Designing a nanobody against a GntR-type helix-turn-helix domain

The binder covers a largely helical surface of the target, where small and nonpolar residues lie among arginines and a stretch of strand runs alongside. The target is an HTH gntR-type domain-containing protein from Nonomuraea, and the binder is a nanobody. All structures and binding effects here come from computation rather than measurement.

Target sequence: MSGRGTFVGPEDVPRVSRTVRPYERIAADIAQRIRAGELRPDFPIPSETTLMQQYDVAKGTVRRAVALLRGQGWVFTVEKRGSYVSQSEDWPEG

Starting nanobody: QVQLQESGGGLVQAGGSLRLSCAASGSLSDDAIMGWYRQAPGKQREFVAISYEDFTHYAGSVKGRFTISRDNAKNTVYLQMNSLEPEDTAVYYCNVVDGSKQYWGQGTQVTVSA

Predicted starting complex, target first:
């Protein structure tokens, strides 16, 4: 029962929802990296494992972020190959 | 080959509700994303909601008022739209993303009168 002492200032940290904000933040960041030219059309986005490491999140959070990017038109998925940046014509406007 | 059939659009007064349906014919993989977009006159098409497995996500402008759900046995996605506002007036499009393929419905008109 001695782990309580590591609880310094939990109220000082922004509350992070377990379901919505992390995957939404990650999807928005990846979309911006695509717009900025860091992640380029027809090239793969980083792997799930790499994204987990880059954003310090669980696999499920990464899969939800990628699903959002796929649904929005930023990326497409090739079975057993991964997810790739869509051509700029397919990007959502905005 | 997947075809999408939308229904449920119409004219409704502000504050009212509508339920849209979209049935997909043909085969979809377990990894398919089903969702809704909308396009108002003179505006760009915008994201409304998606459903992927047990995960759902909503545009900020509809969160709390709209609910997406799906019936995998019928390959059908629904959009329950509550507390409708005139700004929700648009053609609503069903969208399915399955692997590298993307499918769109023909759209159903939703008109919300003041």
């Amino acid at each position: 029962m001695s782990g309580r002492g590591t609880f310094v200032g939990p109220e000082d940290v922004p509350r992070v929802s377990r379901t919505v904000r992390p995957y939404e933040r990650i999807a928005a960041d990846i979309a911006q990296r695509i717009r900025a030219g860091e992640l380029r059309p027809d090239f793969p986005i980083p792997s799930e494992t790499t994204l987990m490491q880059q954003y310090d999140v669980a696999k499920g959070t990464v899969r939800r972020a990628v699903a959002l990017l796929r649904g929005q038109g930023w990326v497409f998925t090739v079975e057993k190959r991964g997810s790739y940046v869509s051509q700029s014509e397919d990007w959502p406007e905005g | 080959q997947v075809q999408l059939q939308e229904s449920g659009g119409g004219l409704v007064q502000a504050g009212g509700s509508l339920r849209l349906s979209c049935a997909a014919s043909g085969s979809l993989s377990d990894d398919a994303i089903m969702g809704w977009y909308r396009q108002a006159p003179g505006k760009q098409r915008e994201f409304v909601a998606i459903s992927y497995e047990d995960f759902t996500h909503y545009a900020g402008s509809v969160k709390g008022r709209f609910t997406i759900s799906r019936d995998n046995a019928k390959n059908t996605v629904y959009l329950q739209m509550n507390s409708l506002e005139p700004e929700d007036t648009a053609v609503y499009y069903c969208n399915v993303v399955d692997g590298s393929k993307q499918y769109w419905g023909q759209g159903t008109q939703v008109t919300v009168s003041a």

Numbering is sequential along each chain and follows no antibody scheme. At the start, the binder's CDR1 lies against target A67 and R70, its CDR2 spans Y23, E24, R63, R64, A67 and L68, and its CDR3 makes a backbone-to-backbone hydrogen bond with T77. In the framework, binder Y37 hydrogen-bonds to the backbone of target G71, and binder Q44 rests against target E93. Each design is compared with the parent sequence, meaning the best one so far.

1. Problem: What happens when I33R puts an arginine into the binder's CDR1? Solution: The design is predicted to bind worse, so I33 stays. The isoleucine sits against target A67 and R70, whereas the arginine variant cannot be placed reliably. A long, positive side chain probably fits poorly beside a small nonpolar residue and another arginine.

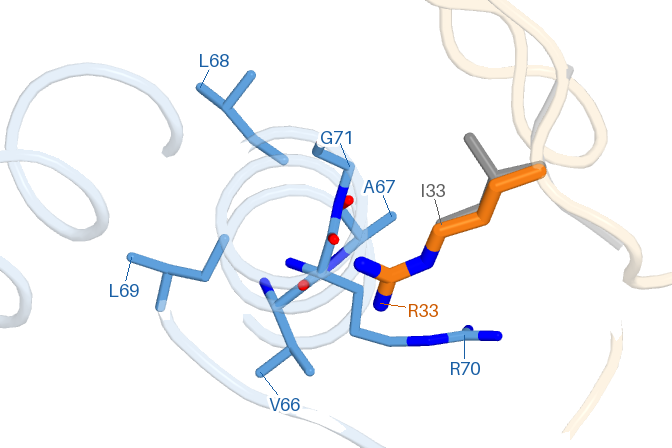
I33R is overlaid on the parent pose near target A67, R70 and G71, with the old side chain gray, the new one orange and target residues blue. Dashes in these pictures mark polar contacts in a single prediction; the description keeps to bonds found in a majority of the models.

2. Problem: How does F55Y, which adds a hydroxyl to a ring in the binder's CDR2, compare with the parent sequence? Solution: It ranks lower and is dropped. The phenylalanine lies against target Y23, R64 and A67, all in helices. The tyrosine version has no dependable bound structure, but one possibility is that this patch accommodates a polar ring tip poorly.

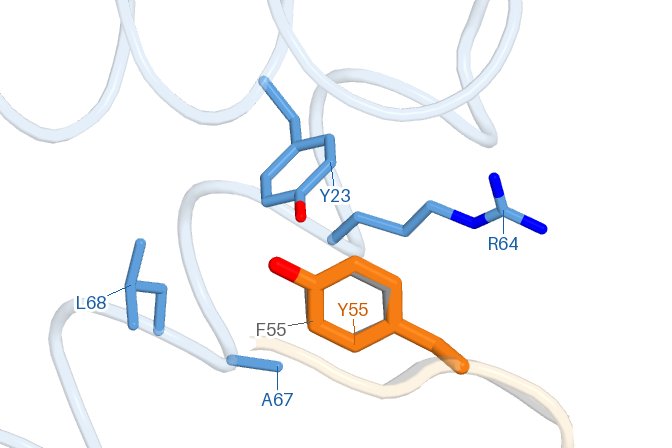
F55Y is superimposed on the parent pose beside target Y23, R64, A67 and L68.

3. Problem: What does F55D, a negative charge at the same binder position, do? Solution: The change is expected to hurt, and F55 remains. Aspartate could in principle pair with target R64, but it gives up the broad ring that also meets Y23 and A67. No clear binding arrangement emerges, which suggests that charge cannot replace that packing.

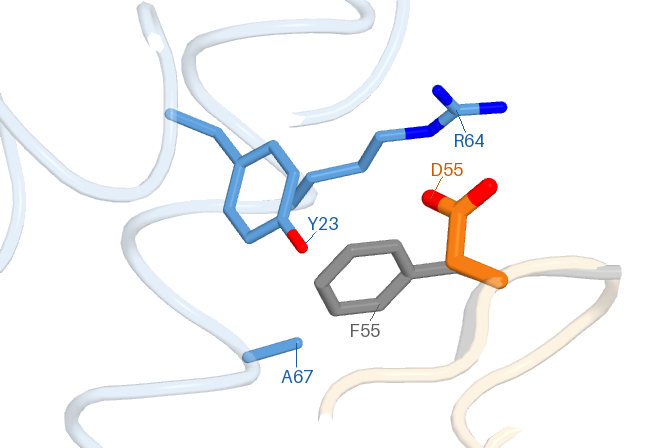
F55D is shown on the parent pose with target Y23, R64 and A67.

4. Problem: How does the binder fare with F55M, which offers a flexible nonpolar chain? Solution: This design is inferior by the score and is set aside. Its placement is uncertain, so there is no telling whether methionine keeps the contacts with target Y23, R64 and A67. Nonpolar character alone seems insufficient, and the ring's flat, rigid shape may matter.

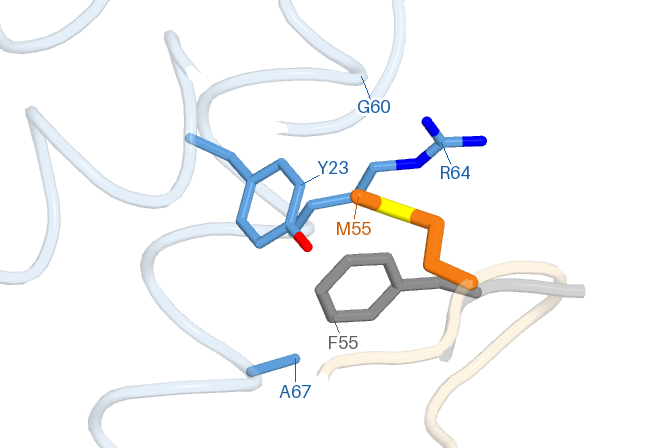
F55M is laid over the parent pose near target Y23, G60, R64 and A67.

5. Problem: What is the effect of F55L, a branched hydrocarbon at this CDR2 position? Solution: It is predicted to diminish binding, and the parent sequence stands. Leucine is shorter than phenylalanine and may not span target Y23, R64 and A67 as well. The variant yields no trustworthy complex against which to check that inference.

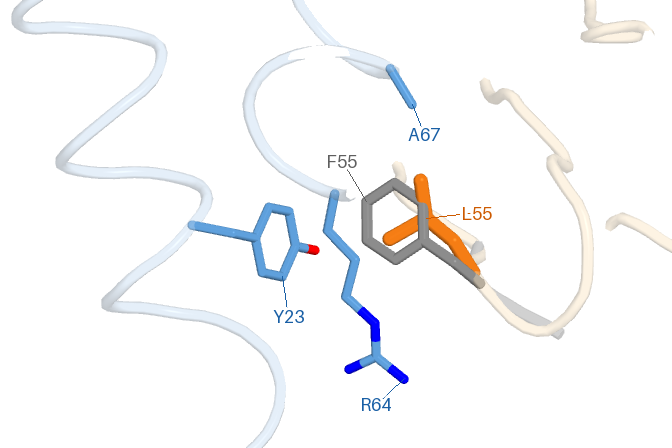
F55L appears on the parent pose among target Y23, R64 and A67.

6. Problem: How does I33Q, a neutral polar change in the binder's CDR1, turn out? Solution: The design ranks lower and is not carried forward. Isoleucine presents hydrocarbon to target A67 and R70, while the glutamine variant has no well-defined position on the target. Like arginine, glutamine is longer and more polar than isoleucine, and either property could be the difficulty.

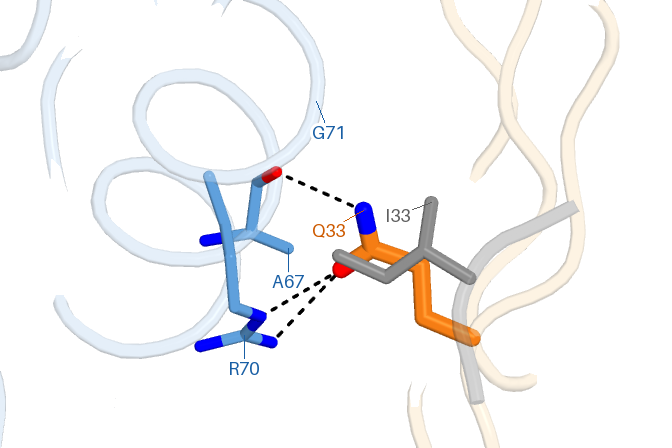
I33Q is shown with target A67, R70 and G71.

7. Problem: What follows from D31N, which turns an acid in the binder's CDR1 into an amide? Solution: The design is predicted to bind worse, so D31 is kept. The aspartate forms a salt bridge with target R70, and with asparagine the bound arrangement becomes uncertain. Because the two side chains are nearly the same size, loss of the charge is the likely cause.

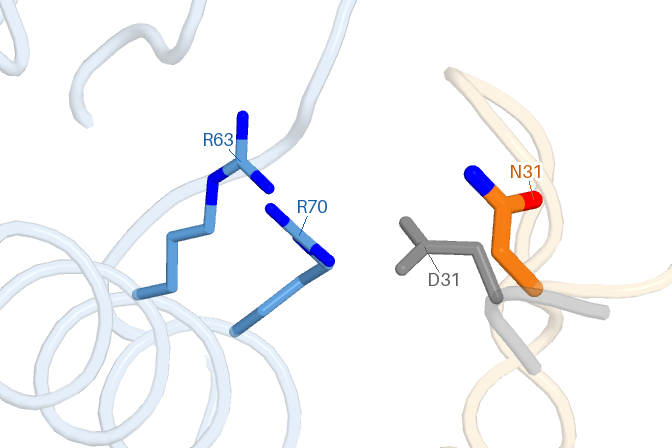
D31N is drawn beside target R63 and R70.

8. Problem: Where does a design with E53Y, an aromatic change in the binder's CDR2, rank? Solution: It ranks lower than the parent sequence and is discarded. The glutamate only grazes target R63, and the tyrosine variant cannot be positioned with confidence. So slight a contact does not explain the result, although attraction between the opposite charges may contribute.

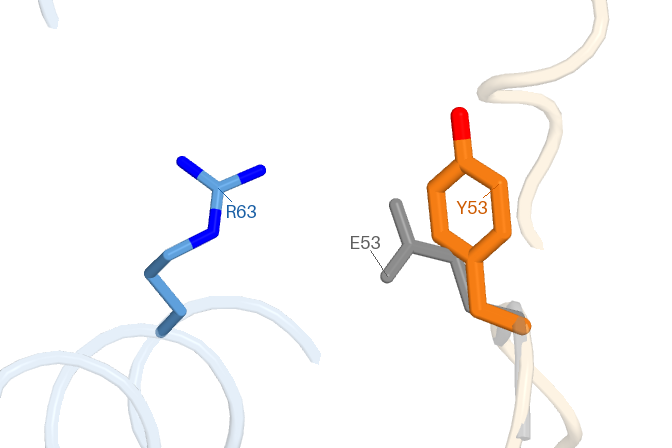
E53Y is overlaid on the parent pose next to target R63.

9. Problem: What about E53L, with an aliphatic side chain at that binder position? Solution: This is also expected to hurt, and E53 stays. The glancing contact with target R63 gives way to an unresolved binding mode. Both replacements remove a negative charge near an arginine-rich surface, which fits an electrostatic explanation without proving it.

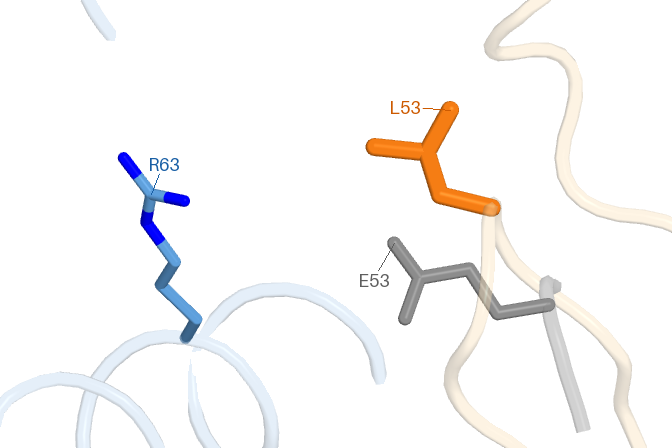
E53L is shown next to target R63.

10. Problem: What does I33V, which trims one carbon from a side chain in the binder's CDR1, do? Solution: It is predicted to boost binding greatly, and this design becomes the parent sequence. Isoleucine touches target A67 and R70, while valine keeps only the R70 contact. Elsewhere, binder S100 comes to rest against target F76. Together with the arginine and glutamine results, this suggests that a compact nonpolar residue lets the nanobody seat better, though the contacts alone hardly account for so large a gain.

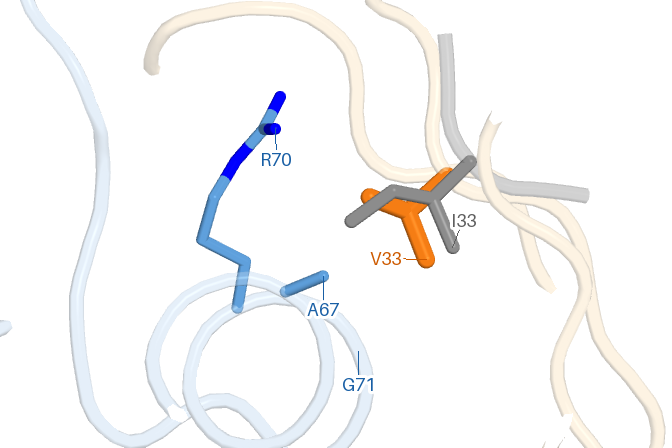
I33V is drawn with target A67, R70 and G71.

11. Problem: With V33 in place, how does S100P in the binder's CDR3 fare? Solution: The design is superior by the score, and P100 joins the parent sequence. Serine and proline both lie against F76 in the target's strand, so the partner is unchanged. Proline's nonpolar ring may suit the aromatic surface better, and its restricted backbone may steady the loop.

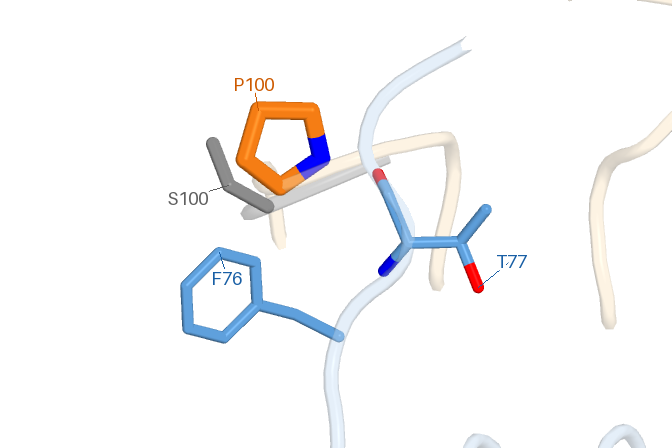
S100P is shown beside target F76 and T77.

12. Problem: What is the effect of Q102R, which adds a positive charge to the binder's CDR3? Solution: The design is predicted to bind far better and becomes the parent sequence. Glutamine merely brushes target D90, whereas arginine donates a hydrogen bond to the backbone of target R70. Binder V33 also picks up contact with target A67. Arginine's reach plausibly lets it anchor CDR3 to a carbonyl near the end of the helix.

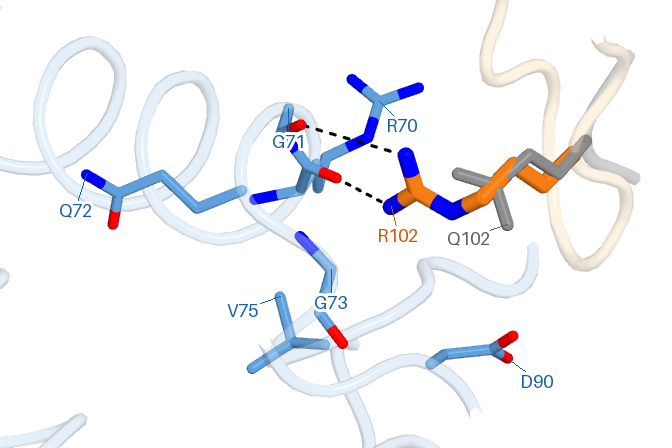
Q102R appears with target R70, G71, Q72, G73, V75 and D90.

13. Problem: How does F55Y behave in a binder that now carries V33, P100 and R102? Solution: It again ranks lower, and F55 is retained. This time the tyrosine can be placed, and it meets the same target residues as phenylalanine: Y23, R64 and A67. The contacts therefore do not explain the loss, but partly burying a hydroxyl without a hydrogen-bond partner could.

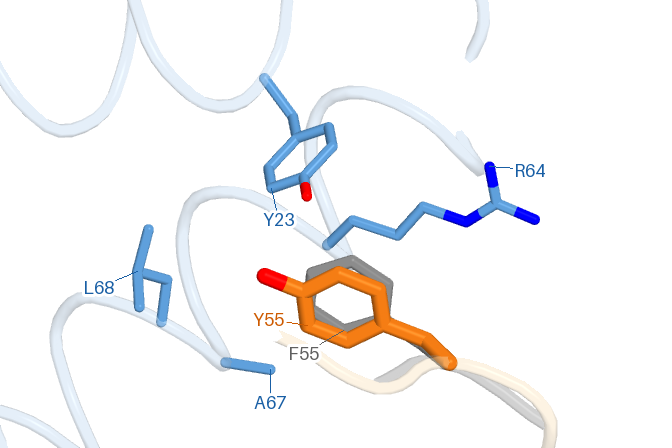
F55Y is drawn among target Y23, R64, A67 and L68.

14. Problem: What happens when R102D reverses a charge in the binder's CDR3? Solution: The change is predicted to diminish binding sharply, so R102 stays. The arginine's hydrogen bond to the backbone of target R70 is removed, and no reliable complex is found. Aspartate is short and normally cannot donate a hydrogen bond to a carbonyl, and nearby target D90 may repel it.

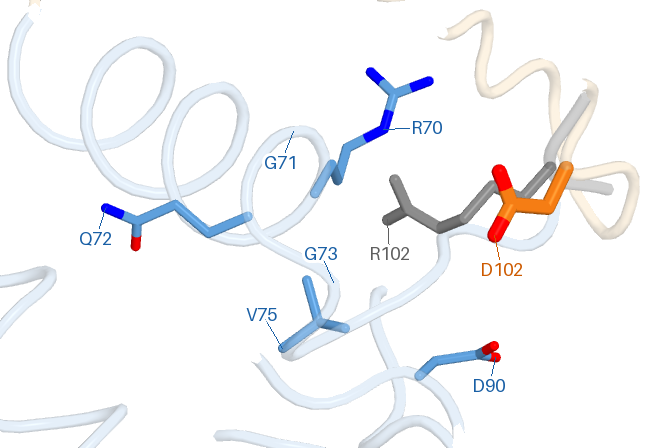
R102D is superimposed on the parent pose near target R70, G73, V75 and D90.

15. Problem: How does Y52H, a smaller ring in the binder's CDR2, compare? Solution: It ranks about level with the parent sequence, which keeps Y52. Tyrosine hydrogen-bonds to target R63 and leans on A67, while histidine retains only the A67 contact. Binder V33 also loses contact with target A67, and binder V97 with target R70. These losses leave the even result unexplained, though they suggest that the R63 hydrogen bond is dispensable.

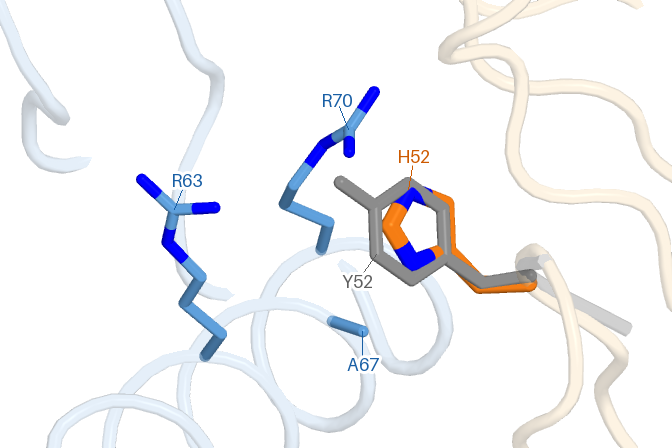
Y52H is shown with target R63, A67 and R70.

16. Problem: What comes of G99Q, which gives a glycine in the binder's CDR3 a side chain? Solution: The design is predicted to bind far worse, and G99 is kept. Glycine lightly touches target R70, F76 and T77. Glutamine instead lies against target E79 and hydrogen-bonds to its backbone, while binder P100 loses its packing with target F76 and binder I50 with target G71. The added bulk probably shifts the nanobody, costing more than the new bond returns.

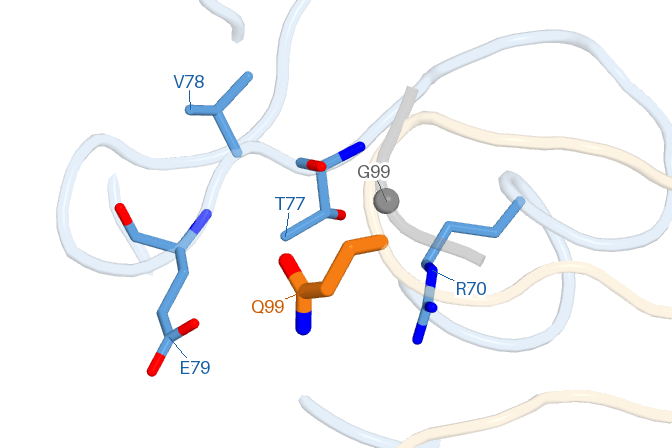
G99Q is drawn near target R70, T77, V78 and E79.

The best design overall carries I33V, S100P and Q102R. It is predicted to bind far better than the starting nanobody, and its interface is modelled with confidence.

Final sequence: QVQLQESGGGLVQAGGSLRLSCAASGSLSDDAVMGWYRQAPGKQREFVAISYEDFTHYAGSVKGRFTISRDNAKNTVYLQMNSLEPEDTAVYYCNVVDGPKRYWGQGTQVTVSA

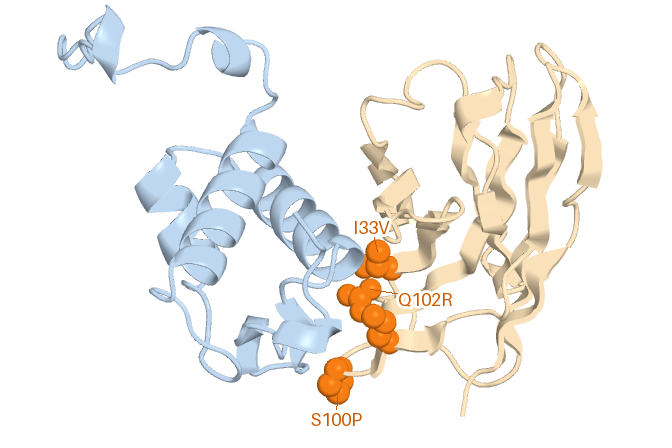
The whole final complex shows the target in pale blue and the binder in pale orange, with side chains that differ from the start as orange spheres.

The predictions favor a binder that surrounds target R70. Binder D31 supplies a negative charge for the salt bridge, V33 and V97 supply compact nonpolar packing, and R102 provides a long hydrogen-bond donor that reaches the backbone. On the patch formed by target Y23, R64 and A67, they favor phenylalanine at binder position 55 over every alternative tried. Beside target F76, they favor proline at binder position 100, preceded by glycine.

Glutamate is preferred at binder position 53 despite its slight contact, while position 52 accepts tyrosine or histidine. Binder Y37, Q44, F47, I50 and H57 also contribute contacts in the model, and binder K63 lies close to the like-charged target R21, but none of these is tested by a change.

By these predictions, the things to avoid in the binder are long polar side chains at 33, loss of the acids at 31 and 53, a hydroxyl-bearing or nonaromatic residue at 55, glutamine's bulk at 99 and aspartate at 102.